# Tuning a minibinder against a cyanobacterial DUF3368 protein

The surface this binder covers is a helical patch on a DUF3368 domain-containing protein from Cyanophyceae. One target helix presents a proline and exposed leucines, followed by a run of charged side chains, and a neighbouring helix adds an aspartate and a phenylalanine. The binder, a 65-residue helical miniprotein, meets this patch with its first two helices.

Target sequence: METGGSHGLSVECGNCYSKPRTPYYQGLSLPSLPLLSVNQPLISFLKIGRFDLLEAVAKPLACTDFVRVEVNRPREELDNALARGGITEIPLTDPQQLLEVEKLYEKGLGRGEASSIVLAQQQGYELILDDKKARKLAAARNISLYSTSDIIIQNIKMGQLTLAEADSFITVWQSMGEFPVSCKTFRDLLS

Starting binder: MSLSPGERRRAIEEGAISMAEEYKRDGVKNLKLIKRALESFLIREYGATEEEVERNVRKALARLR

Nothing here is measured: the structures are computed, and each change in binding reflects a model's assessment of the predicted interface. Every variant is built on, and compared with, the best design so far, called the parent sequence. Mutations are always in the binder.

## 1. E22R/E45Q/T49D/K59E

Binder Glu22, on helix 1, rests against target Pro95, close to the like charge of Asp94. Glu45, on helix 2, grazes target Thr93, while Thr49 in a loop and Lys59 on helix 3 make no steady contact.

The set is predicted to enhance affinity and becomes the parent sequence. Arg22 keeps the Pro95 contact and forms a salt bridge with Asp94, and the other positions engage the target no more than before. Turning repulsion into attraction is the likeliest explanation, though no variant isolates it.

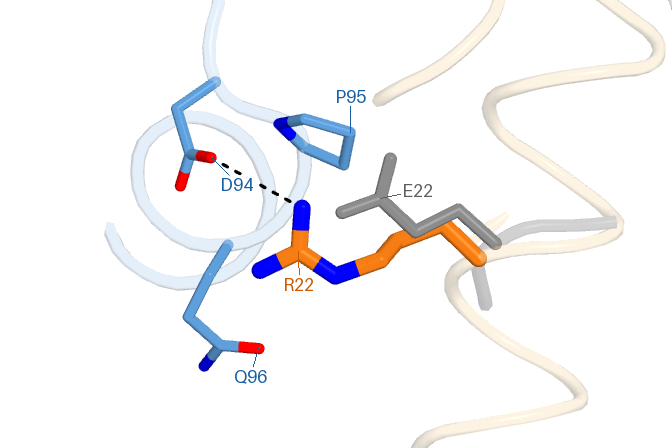
E22R near target Asp94, Pro95 and Gln96, with the old side chain gray, the new one orange and target residues blue. The close-ups each come from a single predicted structure, whose polar contacts are dashed; the text goes by what most predictions agree on, which may be fewer bonds.

## 2. L33V/R36S/A37E/Q45M

All four sit on helix 2. Leu33 lies against target Glu102, Lys103 and Glu106, and Arg36 makes salt bridges with both glutamates, despite the nearby target Arg111. Ala37 touches target Leu98, and Gln45 brushes Thr93.

In the prediction this variant falls far below the parent, with no reliable placement on the target. Serine cannot keep the salt bridges, and Glu37 would bring a negative charge beside Leu98 and Glu102. Either could hurt, but the effects cannot be separated.

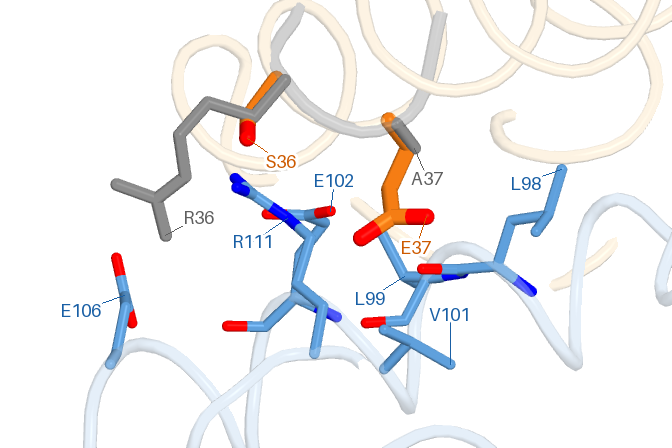
R36S and A37E laid onto the parent's pose, near target Leu98, Glu102, Glu106 and Arg111.

## 3. D26L

Asp26, on helix 1, hydrogen-bonds to target Gln96 in the starting design but only skims it in the parent.

Introducing leucine sharply lowers predicted affinity and leaves the binding mode uncertain. A hydrophobic group may be ill suited beside the glutamine amide, but so light a contact does not account for the size of the loss.

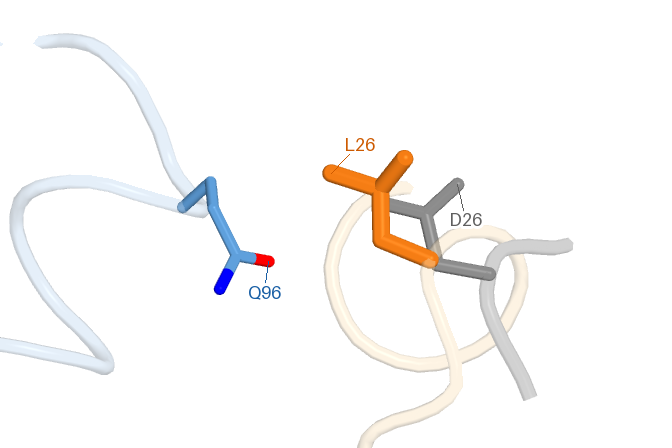
D26L laid onto the parent's pose, beside target Gln96.

## 4. R44E

Arg44, on helix 2, forms a salt bridge with target Asp65 and leans on Phe66.

The mutation is predicted to be strongly affinity-reducing, and the model finds no convincing complex. Glutamate would both remove the ion pair and set a negative charge against Asp65.

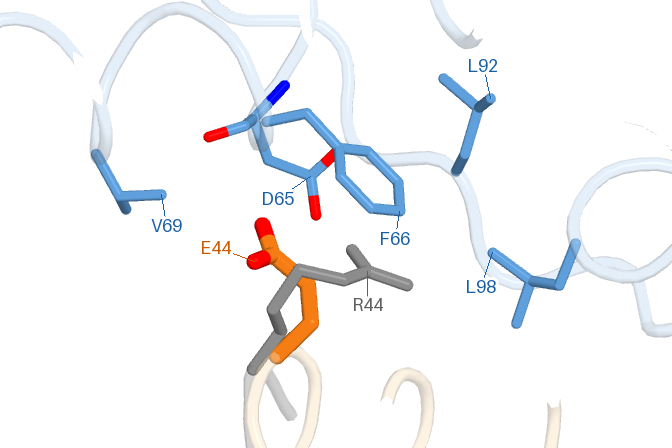
R44E laid onto the parent's pose, near target Asp65, Phe66 and Val69.

## 5. A37I

Ala37 offers only a methyl group to target Leu98.

With isoleucine, the modelled binder outperforms the parent and replaces it. Ile37 reaches target Leu98, Leu99 and Glu102, apparently filling space that alanine left empty. Its neighbours adjust: Arg44 now lies against Asp65 and Gln45 hydrogen-bonds to it, while Leu33 loses Lys103 and Glu106, and Arg36 keeps its salt bridges but no longer presses against Glu102.

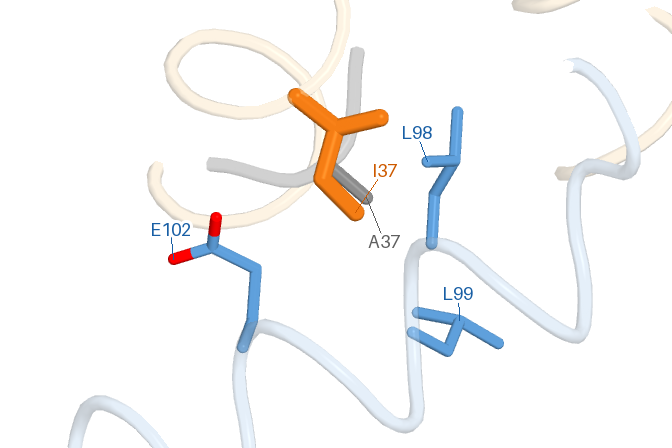
A37I with target Leu98, Leu99 and Glu102.

## 6. R44M

In the new parent, Arg44 lies along target Asp65, Phe66 and Val69, pairs with the Asp65 carboxylate and hydrogen-bonds to the backbone of Leu92.

Methionine greatly decreases predicted affinity, and no dependable pose emerges. It is long and flexible like arginine but has neither the charge nor the hydrogen-bond donors. Simply avoiding repulsion from Asp65 therefore seems insufficient.

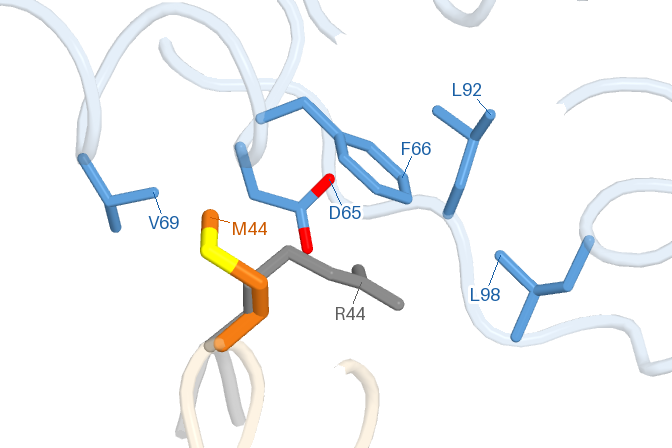
R44M laid onto the parent's pose, near target Asp65, Phe66, Val69 and Leu92.

## 7. I37L

Ile37 nestles against target Leu98, Leu99 and Glu102, and leucine is its isomer.

The computed effect is a large loss of affinity, with the binder no longer confidently placed. Size and hydrophobicity are essentially unchanged, which points to shape. Leucine branches one carbon farther from the backbone, perhaps putting bulk where this site cannot take it.

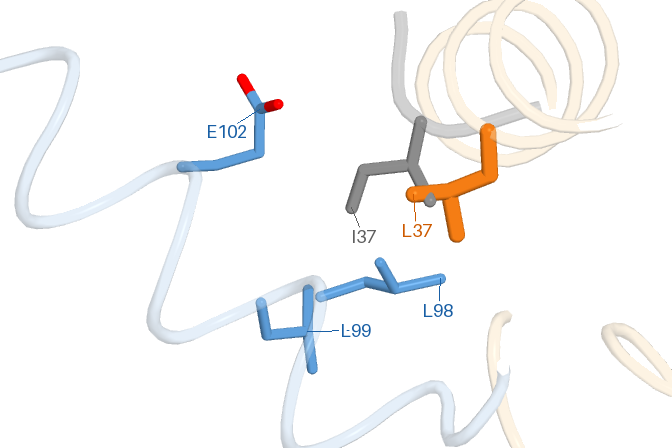
I37L with target Leu98, Leu99 and Glu102.

## 8. R22L/I37V/F41Y/Q45Y

In the parent, Arg22 rests on target Pro95, and Ile37 on Leu98, Leu99 and Glu102. Phe41, on helix 2, and Gln45 both contact target Thr93, and Gln45 also hydrogen-bonds to Asp65.

The variant is predicted to underperform the parent by a wide margin. Its pose shifts: Leu22 hardly reaches Pro95, Tyr41 moves to Leu98, and Tyr45 keeps Thr93 but lacks the hydrogen bond. Val37 retains isoleucine's partners. Arg44 loses target Val69, while Leu33 gains Lys103 and Arg36 settles against Glu106. The weakened hold around Asp65 and Pro95 may be responsible, but no single mutation can be blamed.

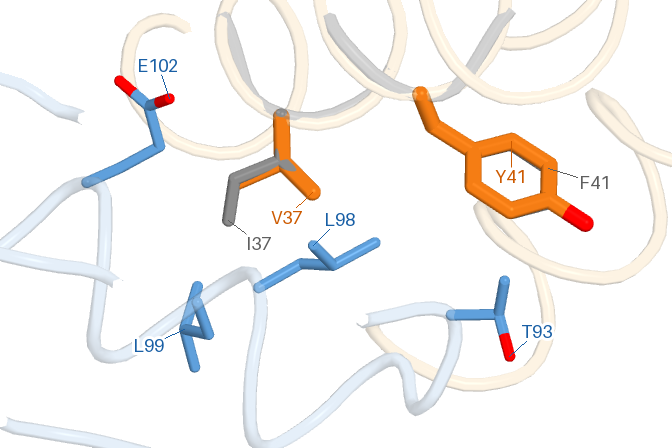
I37V and F41Y near target Thr93, Leu98, Leu99 and Glu102, with the parent binder laid onto the new pose.

## 9. R22H/Y23S/R36F/R44E

Arg22 and Tyr23, on helix 1, both contact target Pro95, and Tyr23 also hydrogen-bonds to its backbone and touches Leu99. Arg36 pairs with target Glu102 and Glu106, and Arg44 with Asp65.

Together these mutations cut predicted affinity drastically and leave no trustworthy pose. R44E was already very damaging alone, so the result says little about the other three.

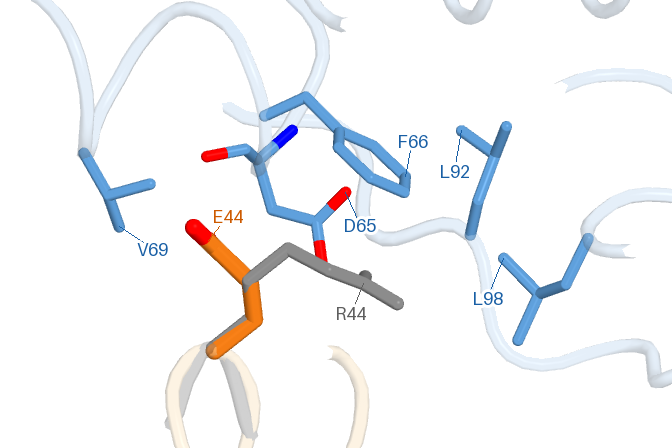
R44E laid onto the parent's pose, with target Asp65, Phe66, Val69 and Leu92.

## 10. V28I

Val28, in the loop between helices 1 and 2, just brushes target Leu99.

The extra carbon is predicted to be strongly affinity-reducing. Ile28 gets no better purchase on Leu99, and binder Tyr23 loses its own contact with that residue. These small changes do not explain so large a drop.

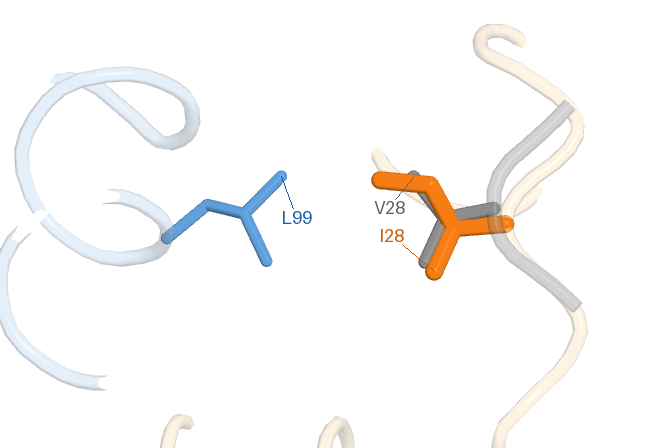
V28I beside target Leu99.

## 11. M19T

Met19, on helix 1, lies across target Pro95 and Leu98.

The threonine variant fares far worse than the parent in the model, which cannot place it with confidence. A short, polar side chain probably fails to cover this nonpolar patch, and threonine is also less favorable in a helix.

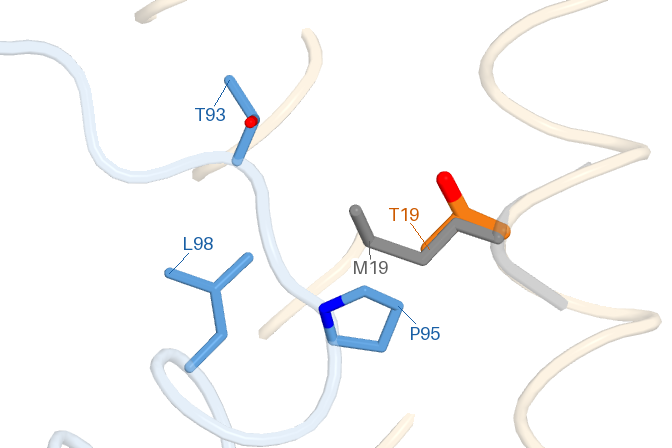
M19T laid onto the parent's pose, near target Thr93, Pro95 and Leu98.

## 12. Y23K

Tyr23 sets its ring against target Pro95 and Leu99 and hydrogen-bonds to the Pro95 backbone.

Lysine reduces predicted affinity steeply, and the pose becomes uncertain. It can donate a hydrogen bond, but it presumably makes a poor substitute for a flat ring and brings a charge to a nonpolar surface.

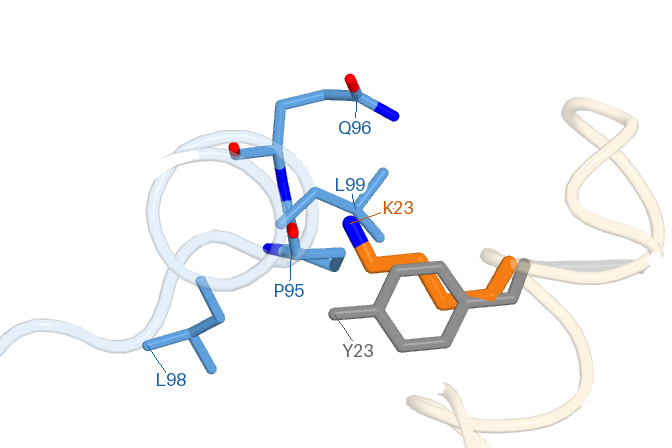
Y23K laid onto the parent's pose, near target Pro95, Gln96, Leu98 and Leu99.

## 13. R44L

Here leucine replaces the arginine that contacts target Asp65, Phe66, Val69 and the Leu92 backbone.

The prediction is a severe loss of affinity, without a well-defined complex. Leucine might suit Phe66 and Val69, but it offers nothing to the polar partners. Taken with glutamate and methionine, this suggests that the site needs arginine's charged, hydrogen-bonding tip.

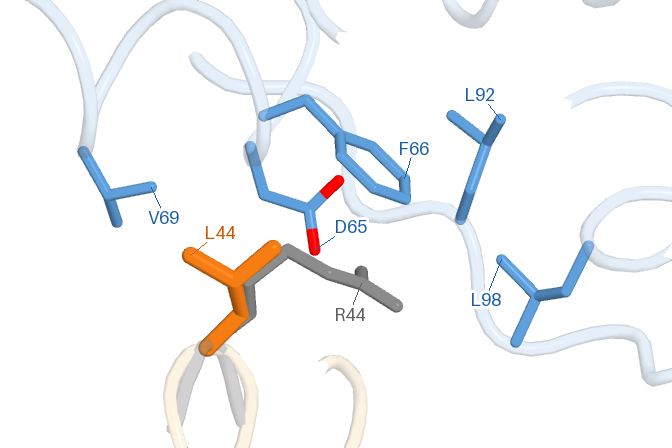
R44L laid onto the parent's pose, near target Asp65, Phe66, Val69 and Leu92.

## 14. Y23D

Aspartate takes the place of the tyrosine that covers target Pro95 and Leu99 and bonds to the backbone.

The modelled variant trails the parent badly and has no reliable pose. Since both charges fare poorly here, losing the ring and its hydroxyl is a better explanation than the sign of the charge.

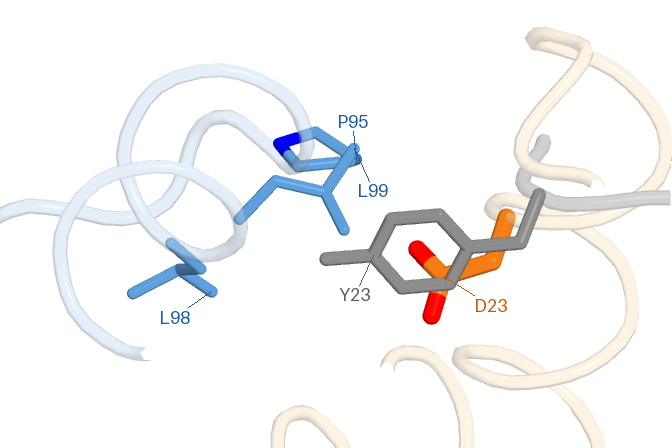
Y23D with target Pro95, Leu98 and Leu99.

## 15. L33R

Leu33 touches target Leu99 and Glu102, where the nonpolar patch gives way to charged residues.

Arginine increases predicted affinity, and this variant becomes the parent. Arg33 keeps those contacts, extends to target Lys103 and forms a salt bridge with Glu106. Its aliphatic stem seems to do leucine's job while its tip reaches the acid. Tyr23 loses Leu99, so that contact appears dispensable.

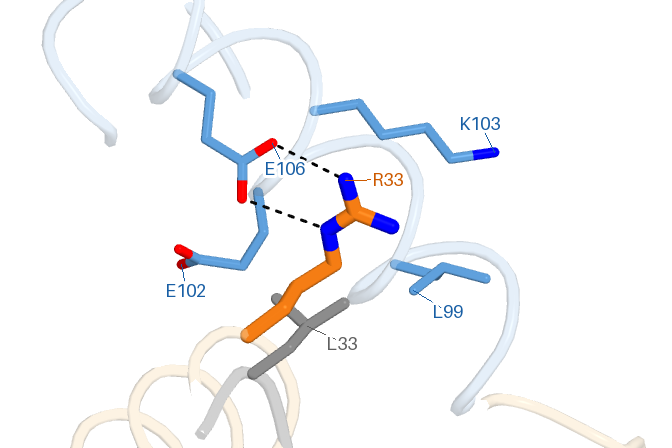
L33R with target Leu99, Glu102, Lys103 and Glu106.

## 16. A20V/Y23F/R33L/I37A

Ala20, on helix 1, has no steady target contact, and Tyr23 rests on Pro95 and bonds to its backbone. Arg33 spans target Leu99, Glu102, Lys103 and Glu106, and Ile37 meets Leu98, Leu99 and Glu102.

The combination is predicted to weaken affinity greatly. Phe23 stays on Pro95 without the hydrogen bond, Leu33 gives up Lys103 and the salt bridge, and Ala37 only grazes Leu98 and Glu102. Val20 remains clear of the target. New contacts from binder Met19 to Pro95, Arg22 to Asp94 and Phe41 to Leu98 do not compensate. Undoing two earlier gains probably contributes, so the cost of removing the tyrosine hydroxyl alone is unknown.

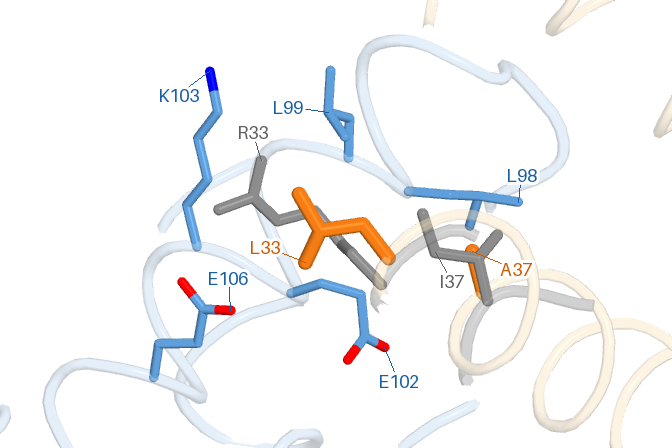
R33L and I37A with target Leu98, Leu99, Glu102, Lys103 and Glu106.

## The best design

Variant 15 is the best overall, carrying E22R/L33R/A37I/E45Q/T49D/K59E. It is predicted to bind far better than the starting design, through a confidently modelled interface.

Final binder: MSLSPGERRRAIEEGAISMAERYKRDGVKNLKRIKRILESFLIRQYGADEEEVERNVREALARLR

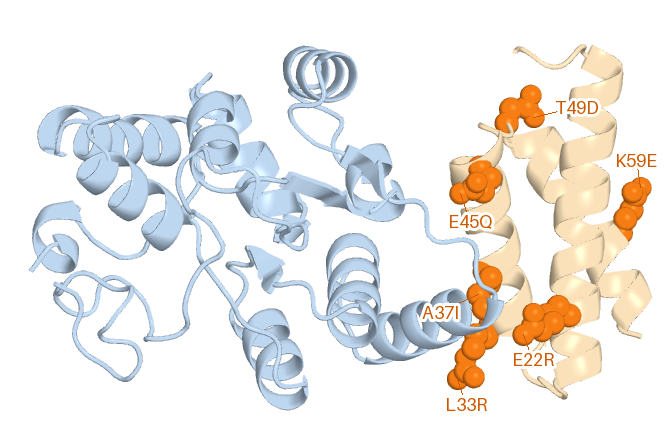
The final complex, with the target pale blue, the binder pale orange and side chains that differ from the start as orange spheres.

## What this target wants

The predictions favor a closely fitted nonpolar center over target Pro95, Leu98 and Leu99. On the binder, that means a long methionine at 19, tyrosine at 23 with its hydrogen bond to the target backbone, and isoleucine at 37, which does better than alanine and far better than leucine.

On either side, they favor arginines facing the target's acids. Binder Arg44 pairs with Asp65 and bonds to the Leu92 backbone, and none of its tested replacements is tolerated. Arg33 pairs with Glu106, and Arg36 with Glu102 and Glu106, although position 36 was never changed alone. Arg22, Phe41 and Gln45 also line the interface, but their individual worth is unproven, and the salt bridge from Arg22 to target Asp94 does not persist in the final model.

The changes to avoid, on this computed evidence, are a charge at 23, threonine at 19, and an acidic or hydrophobic residue at 44. Binder Asp26 and Val28 are also best kept, since even these light contacts prove sensitive to replacement.